# A nanobody against a CsbD family protein from Gammaproteobacteria

Target sequence: MKLHQPQTHVSHTPLKHKKSWKDQVATAKFAWGLLTENELLKINGHHHKLAALIQQRYQISSEKAKKQVQYFFDNY

Starting nanobody: QVQLQESGGGLVQAGGSLRLSCAASGRDSGMYRDGWYRQAPGKERELVATIVLMDFEYYADSVRGRFTIARDNAKNTVYLQMNSLNPEDTAVYYCNAEKLSIRTGRTSDYWGQGTQVTVSS

The predicted pose of the binder on its target:
Amino acid sequence: MKLHQPQTHVSHTPLKHKKSWKDQVATAKFAWGLLTENELLKINGHHHKLAALIQQRYQISSEKAKKQVQYFFDNY
Amino acid sequence: QVQLQESGGGLVQAGGSLRLSCAASGRDSGMYRDGWYRQAPGKERELVATIVLMDFEYYADSVRGRFTIARDNAKNTVYLQMNSLNPEDTAVYYCNAEKLSIRTGRTSDYWGQGTQVTVSS
């Protein structure tokens, strides 16, 4: 999100632009090979939606899926 | 350049267990998908299990619930624990590391030489 007016989720102090989710999809597809590119694009960077998809597709607990998502966004 | 060396193969009776190891050297920073593949005589190589990052695991349906993949980053080693083996698991098992270069999006593929697993009835 560009900082040229007040924002509800980002302070007016300039922050380093974070990656667009579109730029991370290829890396996410590599990390979670069972997910399709189309599914990942629809996530639109929402951690909660990604965790839910991972939980369903990989048949793992919500807690484990959330930890995987957190790790991914913290490192990539 | 990544080099992979498998060990732990051998002959085992049906119902038995084996643990395969894949020691890696030359790994750099990057995202790796580590995995085990197998090839039985006259068949194509097939995926058995993969692990990405800390614990992003995938298993082929034929081994699900019987095999477990694990990675020990301190030892740069990937393991495949194989339980409840049956003769259909007989194959040469290969470890593989696929690296994604985040900056370029390119992948590189590295293979071990393979280790034989034979399950007798």

Every structure and effect on binding described here comes from computation, not from experiment.

## The CDRs around target Phe30 and Gln68

The first mutant changes binder arginine 33 to asparagine and tyrosine 58 to arginine (numbering is sequential along each chain, not an antibody scheme). Arg33, in CDR1, rests against target Phe30 and hydrogen bonds to its backbone, while Tyr58, in CDR2, lies against target Leu34. With these replacements, the binder's predicted hold on the target loosens. No reliable complex emerges, but asparagine may be too short for the hydrogen bond, and arginine may suit a leucine neighbour poorly.

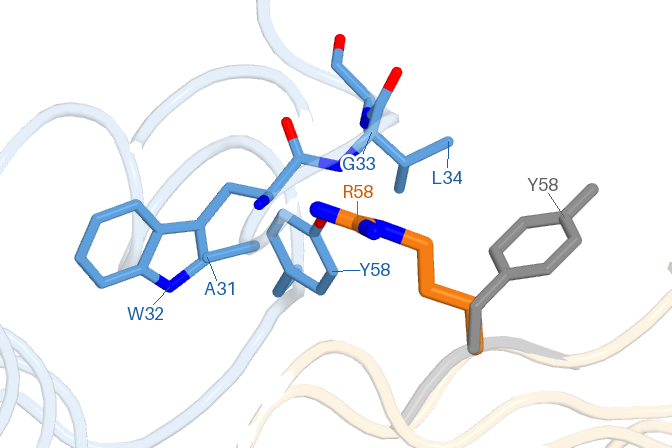
Tyrosine 58 to arginine, laid onto the parent's pose near target Trp32 and Leu34, with the old side chain gray, the new one orange and target residues blue. In every panel, a dashed line is a polar contact in that particular model; the text follows the consensus of the predictions, so the two can differ.

The next mutant changes binder arginine 33 to phenylalanine and phenylalanine 56 to alanine. Arg33 meets target Phe30, and Phe56, in CDR2, sits against target Ala31, Trp32 and Gln68. This variant shows much poorer predicted binding. Its placement is uncertain, though alanine presumably leaves empty much of the space the ring filled.

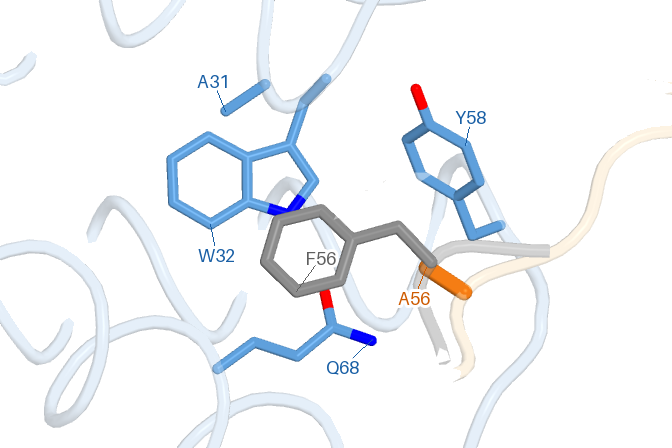
Phenylalanine 56 to alanine, near target Ala31, Trp32 and Gln68.

Binder Asp55, beside Phe56, forms a salt bridge with target Lys64 and a backbone hydrogen bond to target Gln68. If we change aspartate 55 to proline and phenylalanine 56 to tyrosine, we see looser binding in the model. Pro55 only grazes Gln68, and Tyr56 contacts target Tyr58 and Gln68, leaving Ala31 and Trp32. Either the lost polar bonds or the displaced ring could be responsible.

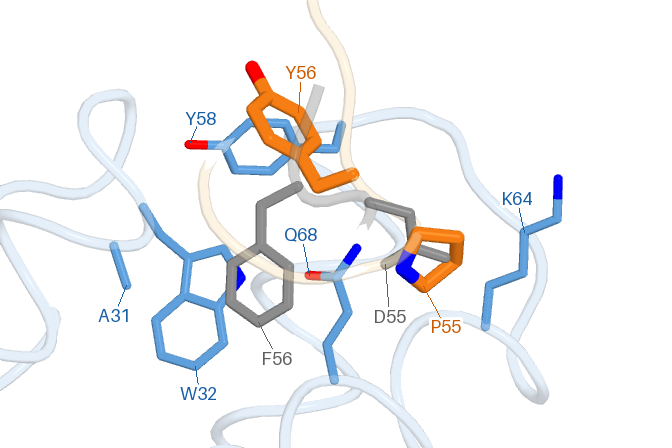
Phenylalanine 56 to tyrosine and aspartate 55 to proline, near target Trp32, Lys64 and Gln68.

Binder Tyr32 just brushes target Phe30, while Leu100, in CDR3, covers target Thr27 and Phe30. The predicted affinity conferred by tyrosine 32 to isoleucine and leucine 100 to valine trails that of the parent. Ile32 stays marginal, and Val100 keeps Phe30 but misses Thr27. The shorter reach may cost more than is gained from a new contact between binder Met54 and target Tyr71.

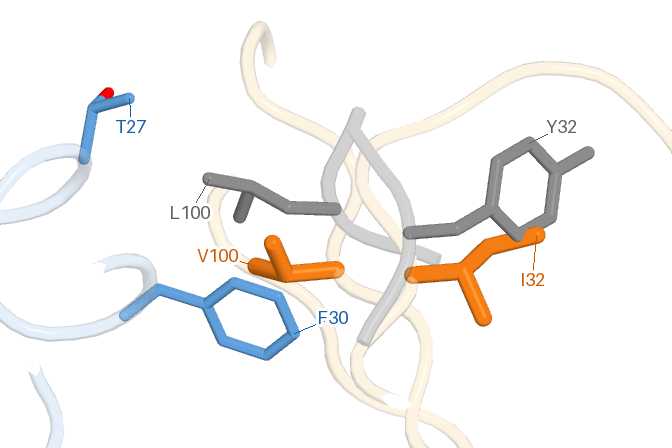
Leucine 100 to valine and tyrosine 32 to isoleucine, near target Thr27 and Phe30.

## CDR1 and CDR2 against target Ala31 and Lys64

Binder arginine 33 to valine and aspartate 55 to glutamate alter the residues that bond to target Phe30 and Lys64, respectively. With this pair, the modelled hold loosens sharply, and the binder has no dependable placement. Valine cannot make a side-chain hydrogen bond, and glutamate carries the same charge farther out, but their effects cannot be separated.

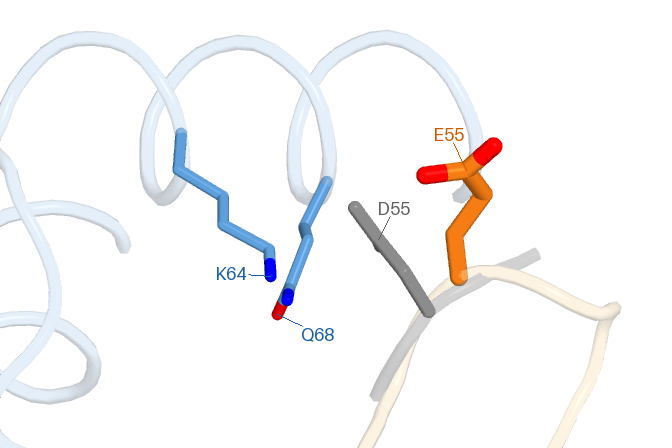
Aspartate 55 to glutamate, near target Lys64 and Gln68.

Binder Gly30 lightly touches target Tyr76, a few residues along from Arg33 and its contact with target Phe30. The variant with glycine 30 to tyrosine and arginine 33 to tryptophan shows far poorer predicted binding. The model cannot settle on a complex. The added rings may crowd CDR1, or the loop may need glycine's flexibility.

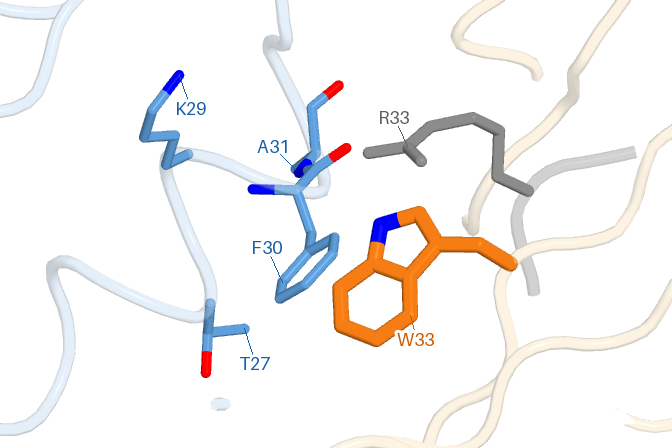
Arginine 33 to tryptophan, near target Lys29, Phe30 and Ala31.

Binder Val52, in CDR2, rests on target Ala31, and Tyr32 skims target Phe30. If we introduce tyrosine 32 to asparagine and valine 52 to glycine, predicted binding becomes much looser. No trustworthy structure results. Glycine removes a compact hydrophobic partner for Ala31 and may also make CDR2 floppier.

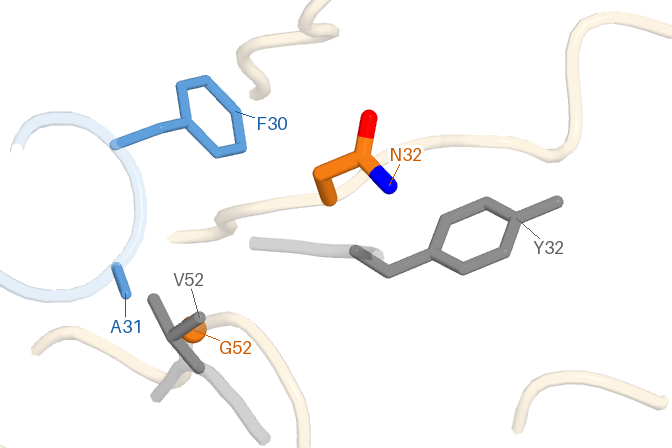
Valine 52 to glycine and tyrosine 32 to asparagine, near target Phe30 and Ala31.

Next come binder arginine 33 to leucine, at the contact with target Phe30, and phenylalanine 56 to aspartate, at the contact with target Ala31 and Trp32. The computed affinity falls far short of the parent's. The pose is unresolved, but a small charged group would be costly to bury in a largely nonpolar site.

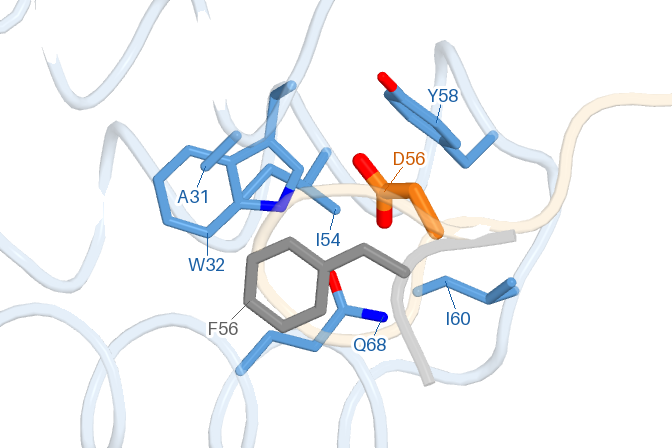
Phenylalanine 56 to aspartate, laid onto the parent's pose near target Ala31, Trp32 and Gln68.

Binder glycine 30 to leucine and valine 52 to glutamate change the residues beside target Tyr76 and Ala31, respectively. With both, the predicted hold weakens greatly, and no clear binding arrangement is found. Alanine offers a carboxylate nothing to pair with, and bulk at position 30 may add to the cost.

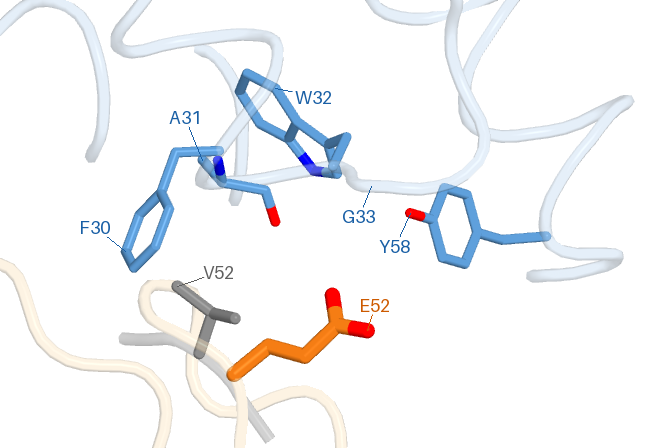
Valine 52 to glutamate, near target Phe30, Ala31 and Trp32.

In the parent, binder Asp55 pairs with target Lys64 and binder Tyr58 contacts target Leu34. The variant with aspartate 55 to alanine and tyrosine 58 to arginine shows poorer predicted binding. Its geometry is in doubt, but alanine cannot pair with lysine, and arginine probably covers Leu34 less well than a ring does.

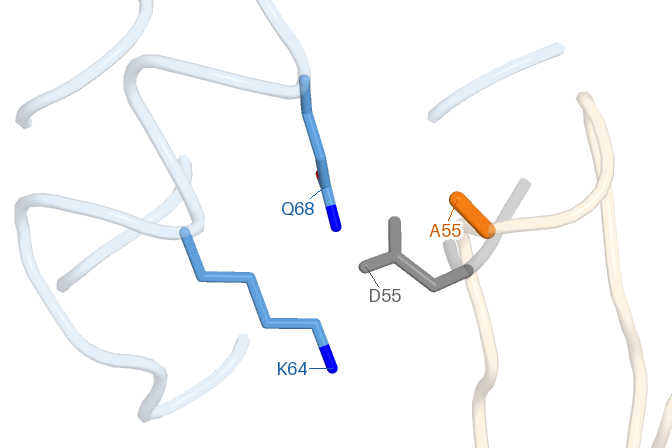
Aspartate 55 to alanine, near target Lys64 and Gln68.

## CDR2 and the helix carrying target Gln68

Binder Tyr32 is at the fringe of target Phe30, and Phe56 lies against target Ala31, Trp32 and Gln68. If we introduce tyrosine 32 to lysine and phenylalanine 56 to tryptophan, we see tighter predicted binding. Trp56 keeps the old contacts and adds target Tyr71, while Lys32 remains peripheral. Binder framework Asp61 gains a hydrogen bond to target Gln59, and binder Leu53 loses target Tyr76. The broader ring plausibly fills the site better, although it is not tested alone. This mutant becomes the parent.

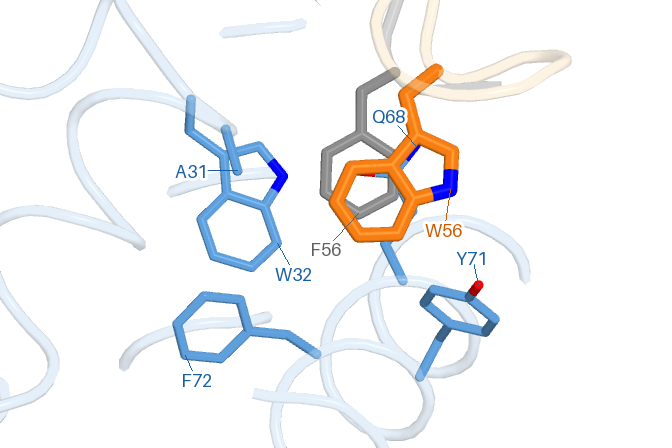
Phenylalanine 56 to tryptophan, near target Ala31, Trp32, Gln68, Tyr71 and Phe72.

Binder Leu53 and Trp56 both now contact target Tyr71. The predicted affinity conferred by leucine 53 to tyrosine and tryptophan 56 to tyrosine lies far below the parent's. With no credible pose, the cause is unclear. A ring may be too bulky at 53, and tyrosine at 56 trades nonpolar surface for a hydroxyl.

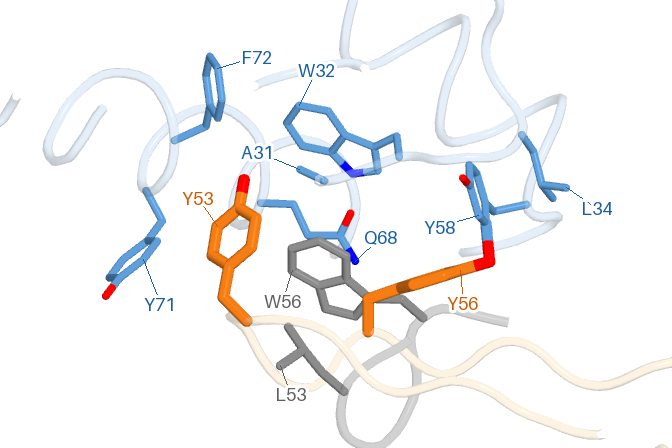
Tryptophan 56 to tyrosine and leucine 53 to tyrosine, near target Trp32, Gln68 and Tyr71.

## CDR1 and CDR3 around target Phe30

Binder arginine 33 to leucine and glutamate 98 to leucine replace neighbours of target Phe30. With these replacements, the predicted hold is about unchanged. The binder shifts: Leu98 lies against Phe30, Leu33 makes no lasting contact, and binder Lys32 takes over the hydrogen bond to the Phe30 backbone. Binder Leu47 reaches target Leu34, while binder Met31 loses target Phe30, Ala31 and Tyr76. Arg33 thus appears dispensable when other contacts compensate. The parent is retained.

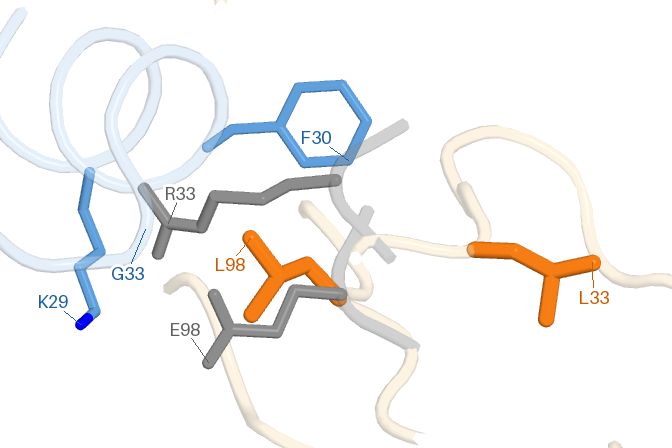
Glutamate 98 to leucine and arginine 33 to leucine, with the old binder laid onto the new pose near target Lys29, Phe30 and Gly33.

In CDR3, binder Glu98 contacts target Phe30, and Gly105 has no consistent partner. The variant with glutamate 98 to arginine and glycine 105 to lysine shows better predicted binding. Arg98 stays against Phe30, and Lys105 comes within light reach of target Asp23 and Thr27. Arginine can interact favorably with an aromatic face, and lysine may be drawn toward Asp23, so either could contribute. Both are carried into the new parent.

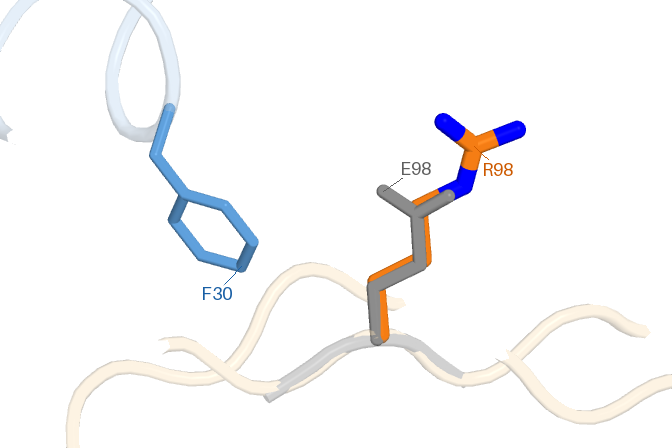
Glutamate 98 to arginine, beside target Phe30.

## CDR2 against target Trp32 and Leu34

In this parent, binder Asp55 makes a backbone hydrogen bond to target Lys64, and binder Tyr58 contacts target Leu34 and Tyr58. If we introduce aspartate 55 to serine and tyrosine 58 to isoleucine, the expected binding is much looser. The complex is poorly defined. Isoleucine may lack the ring's breadth, and serine gives up a negative charge near Lys64.

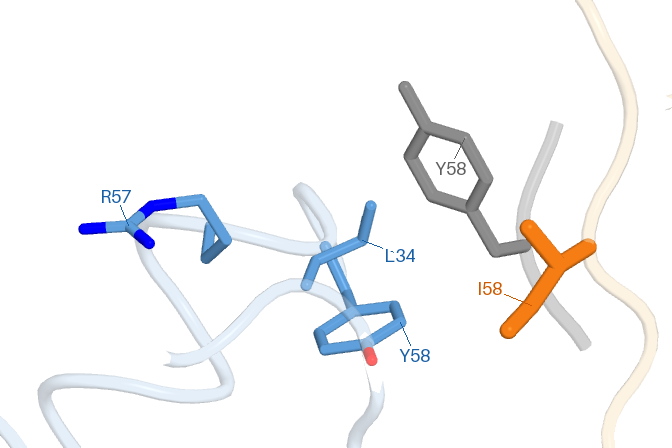
Tyrosine 58 to isoleucine, near target Leu34, Arg57 and Tyr58.

Binder tryptophan 56 to serine and tyrosine 58 to lysine remove the rings that together span target Ala31, Trp32, Leu34, Tyr58, Gln68 and Tyr71. The predicted affinity trails the parent's by a wide margin. Ser56 makes only glancing contacts, Lys58 keeps just Leu34, and binder framework residues Asp61 and Arg64 lose target Gln59. Binder Leu53 gains target Ala31 and Trp32, and binder Met31 gains target Phe72, apparently too little to replace the aromatic surface.

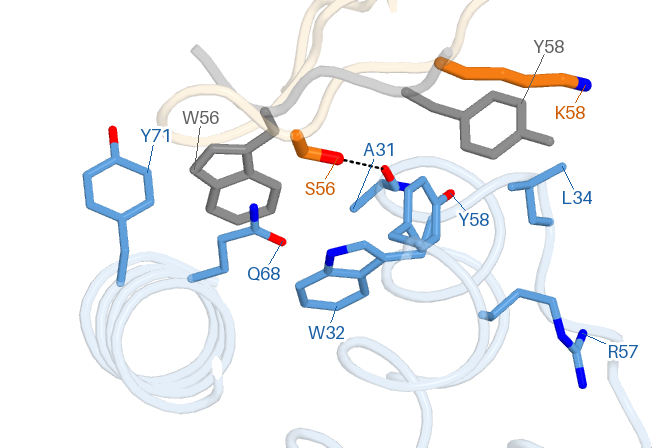
Tryptophan 56 to serine and tyrosine 58 to lysine, near target Trp32, Leu34, Tyr58 and Gln68.

Binder Val52 sits on target Ala31, and binder Tyr58 on target Leu34 and Tyr58. With valine 52 to proline and tyrosine 58 to arginine, the modelled hold loosens greatly. No convincing pose remains. Proline may distort the CDR2 backbone, and arginine would bring positive charge near target Arg57.

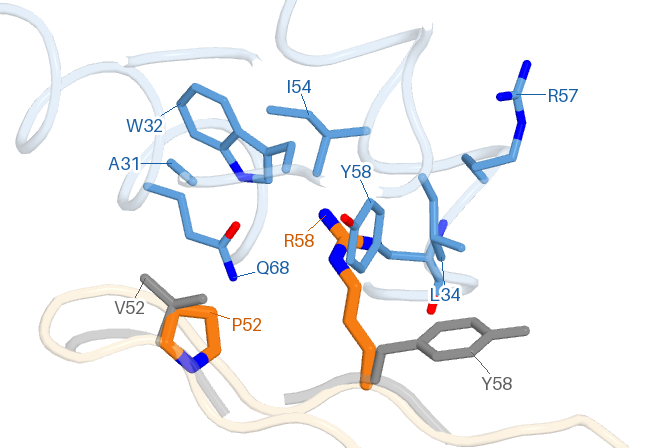
Tyrosine 58 to arginine and valine 52 to proline, laid onto the parent's pose near target Ala31, Leu34, Arg57 and Tyr58.

Binder Met31 touches target Phe30, Ala31 and Tyr76, while Trp56 reaches from target Ala31 and Trp32 to Gln68 and Tyr71. The variant with methionine 31 to tryptophan and tryptophan 56 to leucine shows far poorer predicted binding. The binder moves, leaving Trp31 without a stable contact and Leu56 against target Ile60 and Gln68. Binder Val52 trades target Ala31 for Tyr58, binder Leu53 gains target Trp32 and a backbone hydrogen bond to Gln68, and the framework loses target Gln59. Tryptophan may be too bulky at 31, and leucine too small at 56.

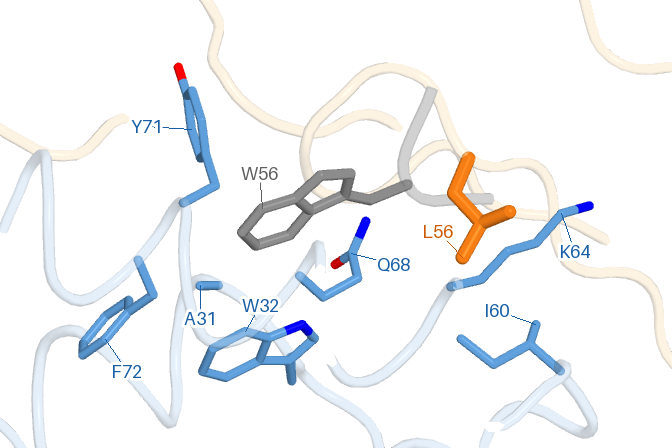
Tryptophan 56 to leucine, near target Trp32, Ile60, Gln68 and Tyr71.

## The edges of CDR2 and CDR3

Binder Met54 has no persistent target contact, and Lys99 only grazes target Phe30. If we introduce methionine 54 to glutamate and lysine 99 to tyrosine, we see tighter predicted binding. Glu54 still has no steady partner and Tyr99 remains marginal, while binder Lys105 settles against target Ala26 and binder Thr107 leaves Phe30. These contacts do not explain the gain. Both replacements are kept.

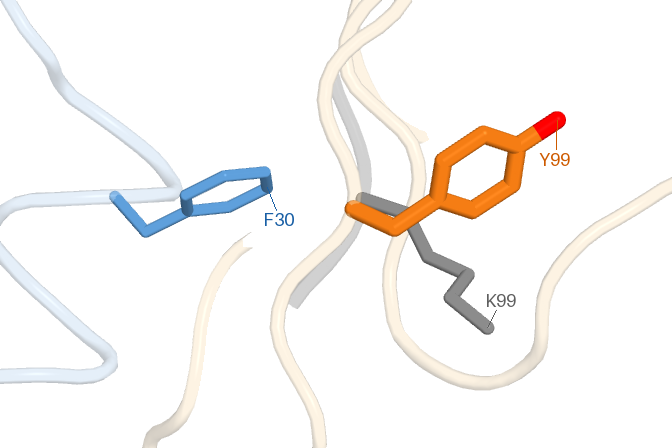
Lysine 99 to tyrosine, beside target Phe30.

## The whole interface

That last mutant is the best design overall, with a confidently modelled interface and far better predicted binding than the start. It carries Lys32, Glu54, Trp56, Arg98, Tyr99 and Lys105.

Final sequence: QVQLQESGGGLVQAGGSLRLSCAASGRDSGMKRDGWYRQAPGKERELVATIVLEDWEYYADSVRGRFTIARDNAKNTVYLQMNSLNPEDTAVYYCNARYLSIRTKRTSDYWGQGTQVTVSS

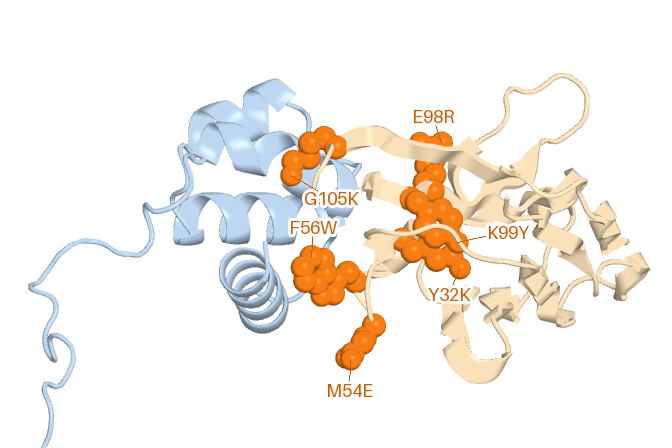
The final complex, with the target pale blue, the binder pale orange and side chains that differ from the start as orange spheres.

Because the replacements come in pairs, preferences at single positions are inferences. The predictions favor a large aromatic residue at binder position 56, best of all tryptophan, which in the final model spans target Ala31, Trp32, Gln68, Tyr71 and Phe72. Around it they favor binder Val52 against target Ala31, Leu53 against target Tyr71, Asp55 near target Lys64, and a tyrosine at 58 over target Leu34 and Tyr58. The framework adds contact with target Gln59.

Target Phe30 is the other focus. Here the models favor binder Met31 and Leu100 for nonpolar cover, a hydrogen bond donor for the Phe30 backbone (Arg33, or Lys32 in a shifted pose), and Arg98 together with Lys105. Binder positions 32, 54 and 99 lie at the margin and can accept changes.

The predictions argue against shrinking or charging position 56, removing the ring at 58 or the aspartate at 55, putting glycine, proline or glutamate at 52, shortening Leu100, and adding bulk at 30, 31 or 53.